An arginine at the start of a short helix, just after a serine- and histidine-bearing loop, marked this site on a Fic family protein from Pseudomonadota. The binder was an antibody Fv. All structures and outcomes described here were model predictions, and none was checked by experiment.

Target sequence: MREAGDTDQVSDQVKMLLEAIGNSELSGSELMNALGFSHRPTFRANYLNPAMESGWLDRTQPGSPRSPTQRYRLSEKARIWLQTRNEA

Starting design: VH: QVQLVESGGGVVQPGRSLRLSCAASGFDFRKQAIHWVRQAPGKGLEWVALIGAVPSHKYYADSVKGRFTISRDNSKNTVYLQVNTLRAEDTALYYCARLSPYTEYQESIGFEYWGQGTLVTVSS VL: QSVLTQPPSVSAAPGQMVTISCSGSSSNIGRFGVSWYQHLPGTAPKLLIYDNNKRLSGIPDRFSGSKSGTSVTLGITGLQTGDEADYYCGTQDLSVPGHVFGGGTKLTVL

This is the structural model for those sequences.
């Protein structure tokens, strides 16, 4: 169930990640290549970590958060948000 | 082997338009962002625009915002730069470029792949 | 007028060494890794150094890079006539969506 205001409060940074991942699973490096980032610490601090902390992305290896093979996919909240926005 | 080939440059009058093309090969075009960088005569390099792997992800330098439009056609492995309302200061050699692929060991990367450029001359 | 400042030219004889400086600020060089490009007449720019001091594969070790604070330096030893080119530094800047470049340094090998 979508919370009130979630659809209207998604930052441009989060939207960018959600659209790039879609129904796929991508590593941090794959996301950076797809979105044209050239600085990993900025990508992690300003895009990836905030999206993770706000519940928009899930880790494919949640038991190993620092895994070098870590990939990311949309959370259920993110999938609903993206689907609902496209239907509006 | 990665290749980028620009085309569509020419001599045009101020206020006119051109469409520049960047044909890509040798990599999975659908997974990569592509950039445009230009060099005016006697000047240095200037970043112009970027389009992400998702075509809605577009960013422009302030100097061209509102006049230039970047797009891509993944079925043709091609990025376009529509250059409208051209001014004398837009005269430049226009390159398309791609960043080095990230590995887990780099913090920053640079533009590893470039085309040979296409020349736009804005002259009355 | 570039965000990043480079000397307009440097020169040295074959076999000698030169350095090329690139000065910026805390919003660019002080925050992001710097790349160096060689631009030979009639060719595309060529990436030499990324992340301040890392050579791209295939670049000879006579090319080196370093960073101190908000400045970086490209070093070229054992100069060859084929090194005659324009050299650019480039990096990100907090104030722009893309990249910024130095104005370029013309290297003449005499």
């Amino acid at each position: 169930m979508r919370e009130a205001g979630d659809t209207d409060q998604v930052s441009d940074q989060v939207k960018m990640l959600l659209e790039a991942i879609g129904n796929s699973e991508l590593s941090g490096s794959e996301l950076m290549n797809a979105l044209g980032f050239s600085h990993r610490p900025t990508f992690r601090a300003n895009y990836l970590n905030p999206a993770m902390e706000s519940g928009w992305l899930d880790r494919t290896q949640p038991g190993s958060p620092r895994s070098p093979t870590q990939r990311y996919r949309l959370s259920e909240k993110a999938r609903i948000w993206l689907q609902t926005r496209n239907e509006a | 082997q990665v290749q980028l080939v620009e085309s569509g440059g020419g001599v045009v009058q101020p206020g006119r338009s051109l469409r520049l093309s960047c044909a890509a090969s040798g990599f999975d075009f659908r997974k990569q962002a592509i950039h445009w960088v230009r060099q005016a005569p006697g000047k240095g390099l200037e970043w112009v625009a970027l389009i992400g792997a998702v075509p809605s992800h577009k960013y422009y330098a302030d100097s061209v915002k509102g006049r230039f439009t970047i797009s891509r056609d993944n079925s043709k492995n091609t990025v376009y730069l529509q250059v409208n309302t051209l001014r004398a200061e837009d005269t430049a050699l226009y390159y398309c470029a791609r960043l080095s692929p990230y590995t887990e060991y780099q913090e920053s990367i640079g533009f590893e792949y470039w085309g040979q450029g296409t020349l736009v001359t804005v002259s009355s | 007028q570039s965000v990043l400042t480079q000397p307009p030219s440097v020169s040295a004889a074959p076999g000698q060494m030169v350095t090329i400086s690139c000065s910026g600020s805390s919003s660019n060089i002080g925050r992001f890794g710097v790349s160096w490009y060689q631009h030979l007449p009639g060719t595309a720019p060529k990436l030499l150094i990324y992340d301040n001091n890392k050579r791209l594969s295939g670049i000879p070790d006579r090319f080196s890079g370093s960073k101190s604070g908000t400045s970086v330096t490209l070093g070229i030893t054992g100069l060859q006539t084929g090194d005659e080119a324009d050299y650019y530094c480039g990096t990100q800047d907090l104030s722009v969506p893309g990249h910024v470049f130095g104005g370029g340094t013309k290297l003449t090998v005499l």

Numbering runs sequentially along each chain. Binder residues are labelled heavy or light, and all others belong to the target. Each variant was compared with the parent sequence, the best design up to that point.

The first variant changed heavy Tyr102 to Phe and light Phe32 to Asn. The tyrosine had rested against Ser29, Met32, Ser38 and Arg40 and hydrogen-bonded to the backbone of Ser38 and His39, while the phenylalanine had touched His39. The modelled interface improved greatly, and this became the parent sequence. Heavy Phe102 gave up those two bonds but kept the packing. Light Asn32 stayed against His39 and added a hydrogen bond to Thr42, suggesting that a small polar group suited that spot, though the edits were not separated.

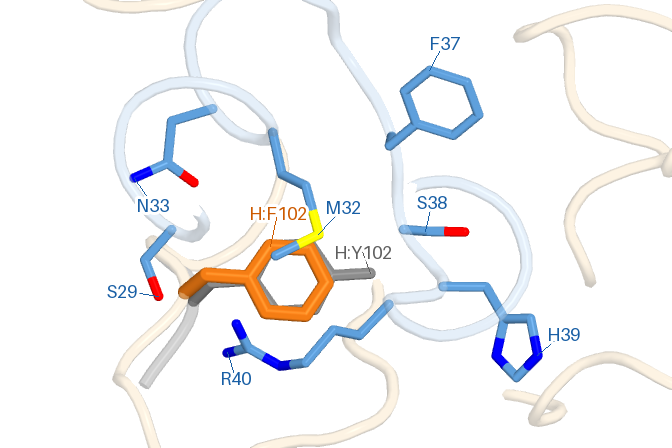
Heavy Tyr102 to Phe near Ser29, Met32, Ser38 and Arg40, with the old side chain gray, the new one orange and target residues blue. The close-ups each come from a single predicted structure, whose polar contacts are dashed; the text follows the consensus of the predictions, so the two can differ.

Next came heavy Ala53 to Gly and light Arg31 to Gly. The alanine had met Ala34 through both packing and a backbone hydrogen bond, and the arginine's backbone had bonded to His39. The pair was computed to be strongly unfavorable. Both backbone bonds survived, but the packing against Ala34 vanished, as did contacts from heavy His57 to Glu19 and heavy Tyr59 to Met16. Losing the methyl group and loosening two loops may both have mattered.

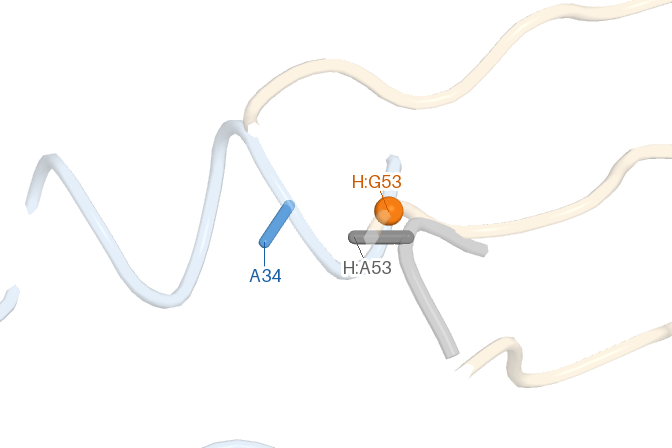
Heavy Ala53 to Gly beside Ala34.

Heavy Leu99 to Ser was combined with heavy Phe102 to Tyr. The leucine had covered Gly36 and Ser38, and the phenylalanine had lain among Ser29, Met32 and Ser38 through Arg40. The modelled interface deteriorated sharply. The tyrosine recovered its bonds to the target backbone, but the serine only grazed Asn33. Uncovering the target loop was a plausible cause, although the returning tyrosine could have contributed.

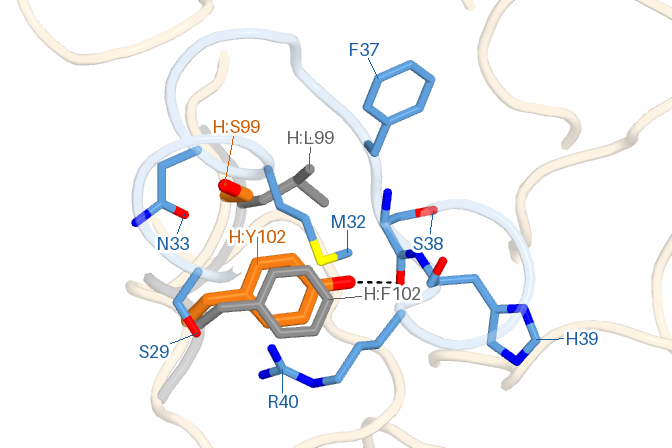
Heavy Phe102 to Tyr and heavy Leu99 to Ser, with Ser29, Met32, Asn33 and Phe37 through Arg40.

Another variant carried heavy Gln32 to Phe, heavy Phe102 to Gln and heavy Glu107 to Asn. The old residues had, respectively, touched Asn33, nestled between Met32 and Arg40, and paired backbones with Arg40. The combination was computed to be favorable and became the parent sequence. Heavy Phe32 kept the Asn33 contact, and heavy Gln102 hydrogen-bonded to Arg40 and the Phe37 backbone. Heavy Asn107 retained the backbone pairing, gained a backbone bond to His39 and touched Pro41. The richer polar network probably helped, but no single edit could be credited.

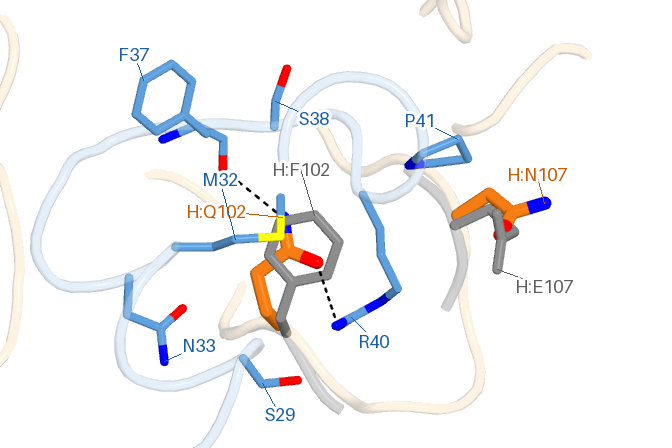
Heavy Phe102 to Gln and heavy Glu107 to Asn, with Met32, Phe37, Arg40 and Pro41.

Heavy His57 to Thr came with heavy Ile109 to Val. The histidine had touched Met16, Glu19, Ala20 and Leu35, with a hydrogen bond to Glu19. The isoleucine had leaned on Ser38 and paired with its backbone. The modelled interface held level, so the parent sequence stayed. Threonine still reached Met16 and Leu35, and valine kept both Ser38 contacts, suggesting that the histidine's bond to Glu19 was dispensable.

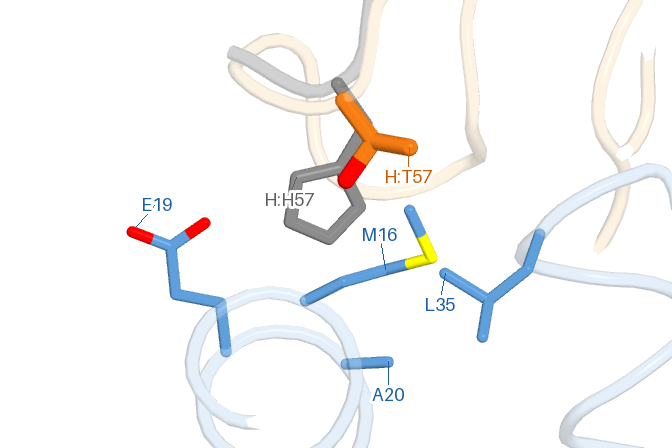
Heavy His57 to Thr near Met16, Glu19, Ala20 and Leu35.

Heavy Ala33, backbone-bonded to Asn33, and light Leu94, resting against Thr42, were edited next: heavy Ala33 to Val and light Leu94 to Tyr. A large deterioration of the modelled interface followed. Valine contacted Ala34, Leu35 and Gly36 but lost the backbone bond, and tyrosine reached Asn46. Heavy CDR3 also lost bonds to His39 and Arg40. Either larger side chain may have pushed the binder out of its close fit.

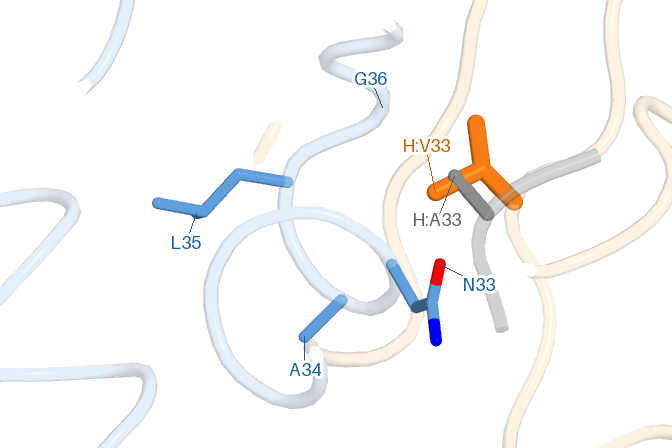
Heavy Ala33 to Val beside Asn33, Ala34, Leu35 and Gly36.

Heavy Ser56 to Asn and heavy Ser100 to Asn replaced serines that had only brushed Glu19 and Asn33, respectively. These edits were computed to be highly unfavorable. Both asparagines remained marginal contacts, while heavy His57 left Glu19 and Ala20 and bonded to the Leu35 backbone. Such small shifts did not explain the size of the loss.

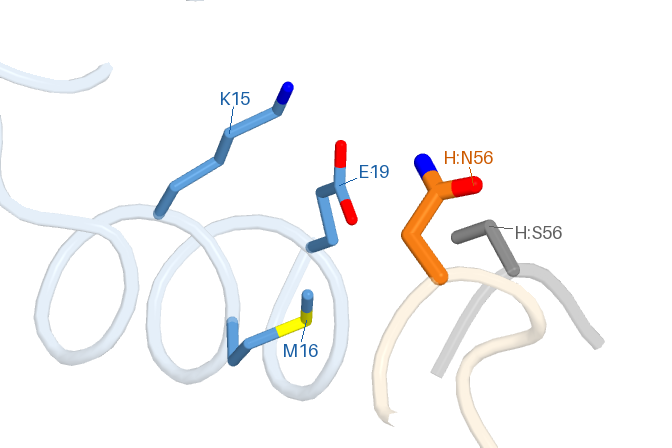
Heavy Ser56 to Asn near Lys15, Met16 and Glu19.

Heavy Glu104 to Ile was paired with heavy Ser108 to Asn. The glutamate had formed a salt bridge with Arg40 and hydrogen bonds with Ser29, and the serine had bonded to the Ser38 backbone. The modelled interface deteriorated. Isoleucine touched only Pro68, asparagine bonded to Ser38 through its own backbone, and neighboring backbone bonds to His39 and Arg40 disappeared. Removing the arginine's charge partner seemed the likeliest cause.

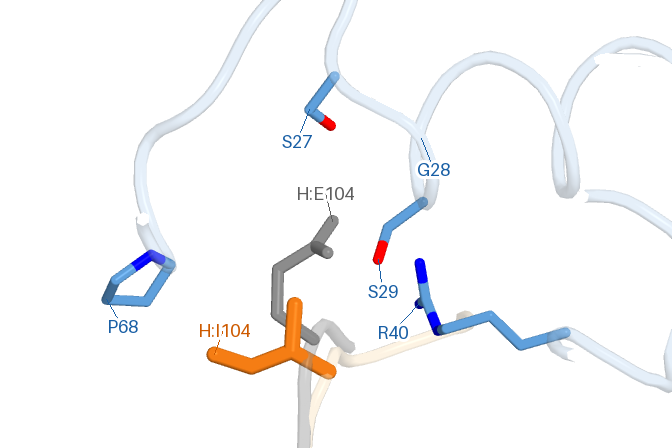
Heavy Glu104 to Ile among Ser27, Ser29, Arg40 and Pro68.

Heavy Pro55 to Gly and light Leu94 to Gly followed. The proline had made no lasting target contact, and the leucine had touched Thr42. This variant was computed to be favorable and took over as the parent sequence. Neither glycine made a firm contact, but light Ser95 now met Asn46 and heavy Ser108 met His39, while heavy His57 lost its Glu19 bond. Less bulk or more flexibility may have let neighboring residues settle against the target.

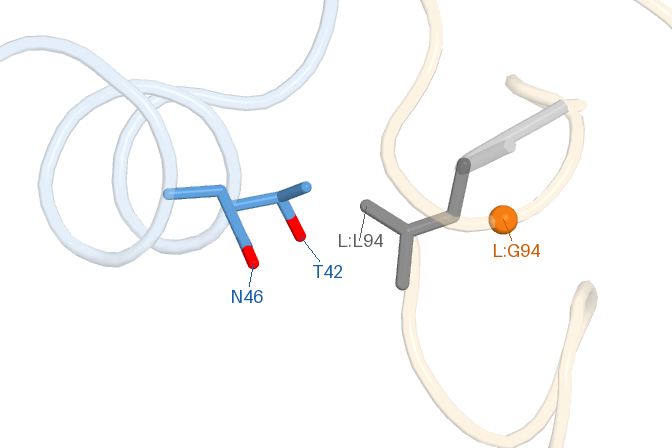
Light Leu94 to Gly near Thr42 and Asn46.

Light Arg31 to Leu and light Pro97 to Ala altered residues that had, respectively, bonded to His39 through the backbone and rested against Phe37. The computed effect was neutral, and the parent sequence was retained. Both contacts persisted, so neither the positive charge nor the proline ring appeared essential.

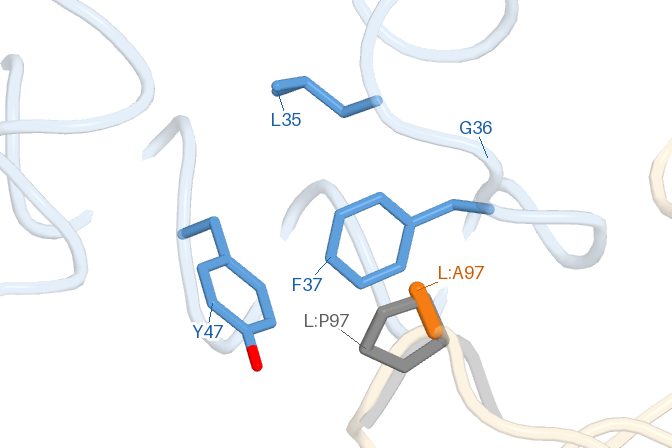
Light Pro97 to Ala near Leu35, Gly36, Phe37 and Tyr47.

In another variant, heavy Glu104 to Asp accompanied light Arg31 to Gln. The glutamate had engaged Ser29, Arg40 and Pro68, and the arginine's backbone had held His39. The modelled interface was essentially unchanged, and the edits were not kept. Aspartate lost Pro68 and the bond to the Ser29 backbone but preserved the salt bridge and a side-chain bond to Ser29. Glutamine kept the His39 bond and touched Thr42. At heavy 104, charge seemed to count for more than length.

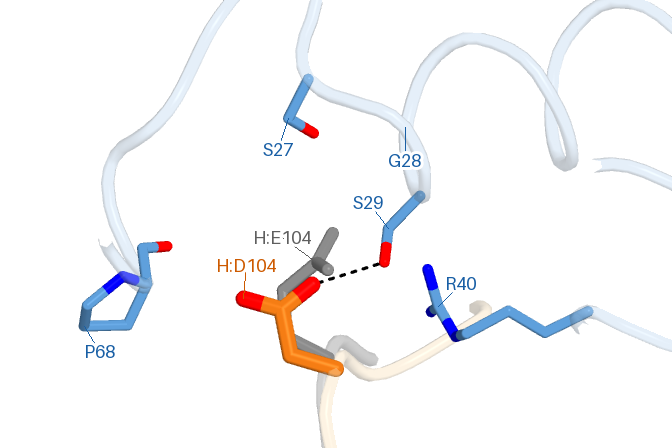
Heavy Glu104 to Asp among Ser27, Ser29, Arg40 and Pro68.

Heavy Phe32 to Lys and heavy Ile109 to Val changed residues that had lain against Asn33 and Ser38, respectively. The outcome was computed to be very unfavorable. Neither replacement held a stable target contact, and the backbone bond between heavy Lys31 and Ala34 was lost. Because the same valine had been tolerated earlier, suspicion fell on the flexible, charged lysine at heavy 32.

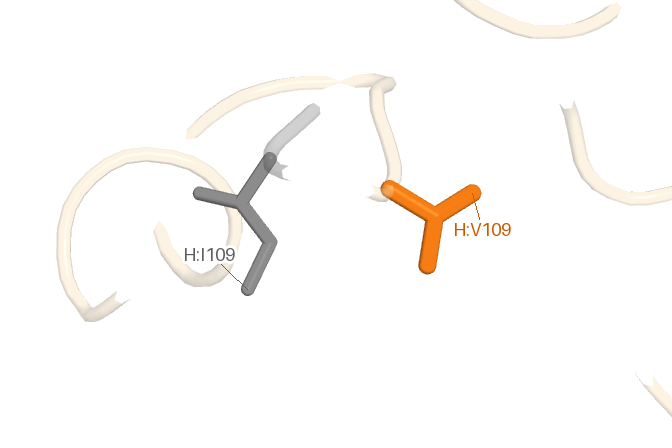
Heavy Ile109 to Val, with the old binder laid onto the new pose and no target residue near enough to draw.

Heavy Phe32 to Tyr was tried with heavy His57 to Asp. The phenylalanine had contacted Asn33, and the histidine had touched Met16 and Leu35 and bonded to the latter's backbone. The modelled interface neither improved nor deteriorated appreciably, leaving the parent sequence in place. Tyrosine maintained the Asn33 contact, while aspartate kept only Met16, again suggesting latitude at heavy 57.

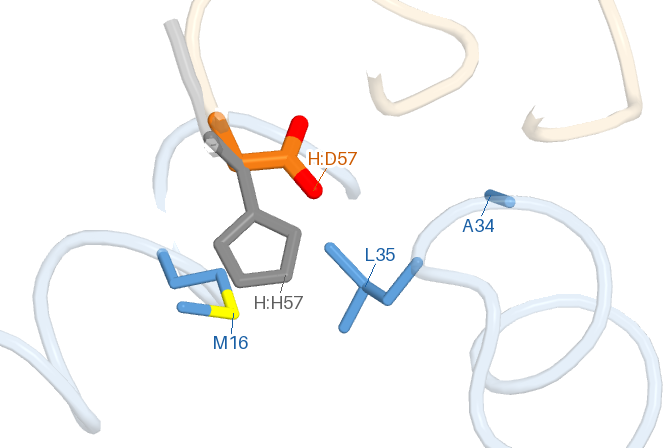
Heavy His57 to Asp near Met16, Ala34 and Leu35.

The edits heavy Ala33 to Tyr and heavy His57 to Lys replaced a backbone partner of Asn33 and a neighbor of Met16 and Leu35, respectively. Here the modelled interface deteriorated severely. Tyrosine kept the backbone bond and pressed against Asn33 and Gly36, but heavy Leu99 lost Gly36 and heavy Lys31 lost Ala34. The lysine at heavy 57 still touched Met16 and Leu35. Together with the valine result, this pointed to crowding at heavy 33, though that position was never edited alone.

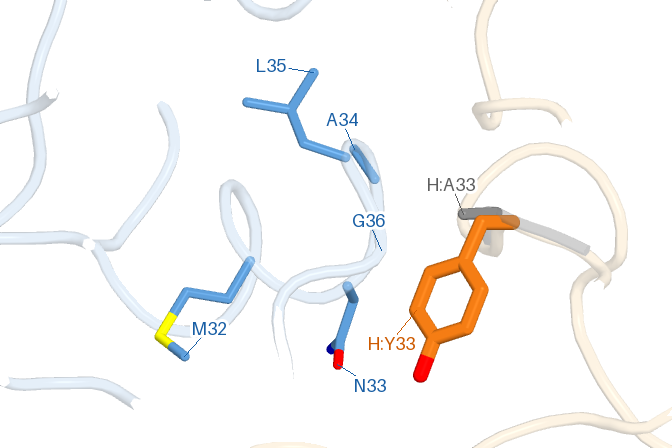
Heavy Ala33 to Tyr beside Met32 through Gly36.

Heavy Phe32 to His and heavy Ser100 to Ala both concerned Asn33, which the phenylalanine had lain against and the serine had skimmed. The pair was computed to make little difference and was not adopted. Both contacts stayed as they were, consistent with heavy 32 accepting various flat rings and heavy 100 needing no hydroxyl.

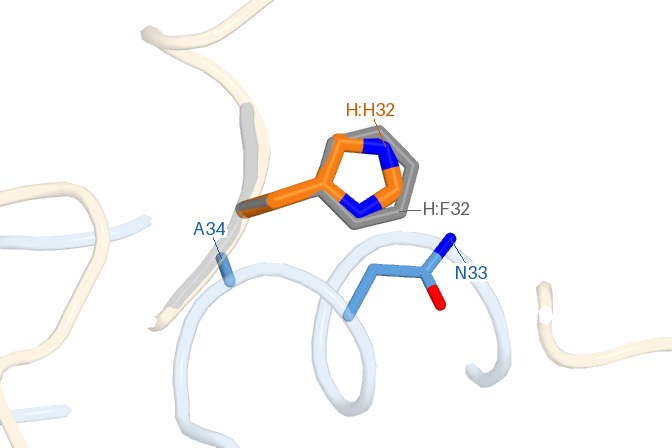
Heavy Phe32 to His beside Asn33 and Ala34.

Heavy His35 to Ile, heavy Ser100 to Arg and light Arg31 to Lys were made together. The old residues had, in that order, touched Gly36, grazed Asn33 and backbone-bonded to His39. The set was computed to be strongly unfavorable. Both new heavy residues lacked stable target contacts, and heavy Leu99 lost Ser38, whereas light Lys31 bonded through its backbone to His39 and Thr42. The heavy edits were the likelier cause, perhaps by disturbing the surface that received the target loop.

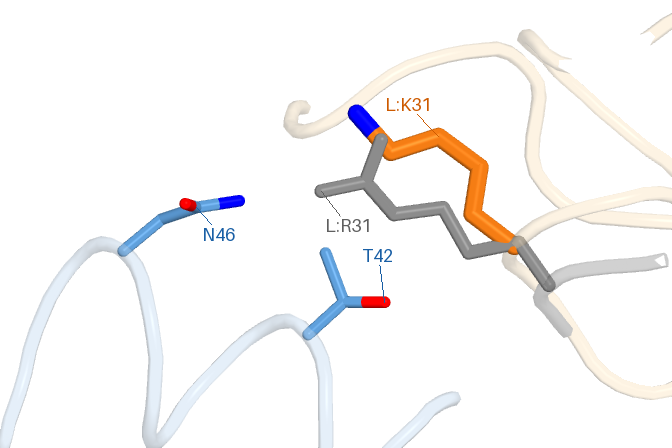
Light Arg31 to Lys near Thr42 and Asn46.

Heavy Thr103 to Val was combined with heavy Ile109 to Tyr. The threonine's backbone had bonded to Arg40, and the isoleucine had met Ser38 with both backbone and side chain. The modelled interface stayed about level, so the parent sequence stood. Both backbone bonds remained, although tyrosine lost the side-chain contact with Ser38. These positions appeared to work mainly through their main chain.

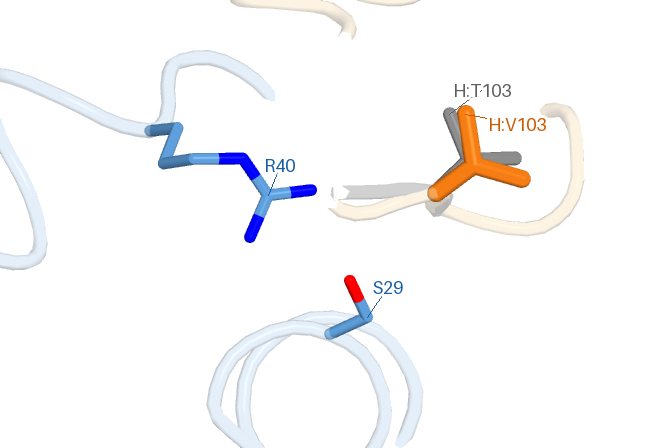
Heavy Thr103 to Val near Ser29 and Arg40.

The best design overall was the variant that introduced heavy Gly55 and light Gly94. It also carried heavy Phe32, heavy Gln102, heavy Asn107 and light Asn32. Its modelled interface was confidently predicted and greatly improved over the start.

Final design: VH: QVQLVESGGGVVQPGRSLRLSCAASGFDFRKFAIHWVRQAPGKGLEWVALIGAVGSHKYYADSVKGRFTISRDNSKNTVYLQVNTLRAEDTALYYCARLSPQTEYQNSIGFEYWGQGTLVTVSS VL: QSVLTQPPSVSAAPGQMVTISCSGSSSNIGRNGVSWYQHLPGTAPKLLIYDNNKRLSGIPDRFSGSKSGTSVTLGITGLQTGDEADYYCGTQDGSVPGHVFGGGTKLTVL

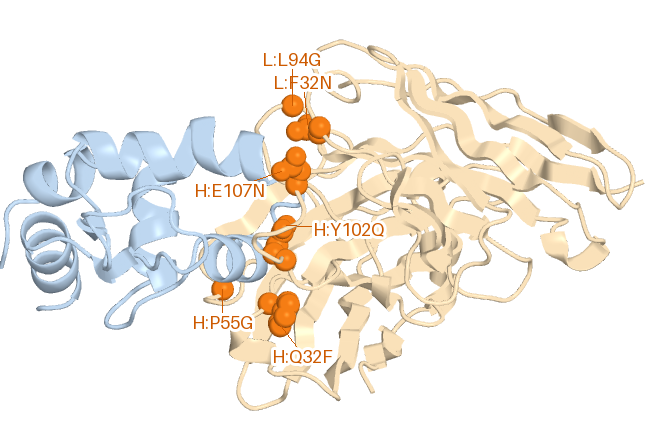
The whole final complex, with the target pale blue, the binder pale orange and side chains that differ from the start as orange spheres.

The predictions favored a binder that gripped the target from Asn33 to Arg40 with backbone hydrogen bonds, notably from heavy 31, 33, 53, 103, 107 and 109. Around Arg40 and Ser29, they favored an acidic side chain at heavy 104, either Glu or Asp, with Gln at heavy 102 and Asn at heavy 107. Near Asn33 and Ala34, the preferred arrangement was a flat ring at heavy 32, Ala at heavy 33 and 53, and Ser or Ala at heavy 100. Heavy His35 and heavy Leu99 covered Gly36, while Asn at light 32 and Gly at light 94 suited the region around Thr42. Heavy 57, 103 and 109 and light 31 and 97 accepted some substitutions.

Since edits always came in groups, these preferences remained inferences. The predictions argued against bulk at heavy 33 or 100, lysine at heavy 32, a hydrophobic residue in place of the Arg40 salt bridge, and trimming the side chains that covered Ala34 and Gly36.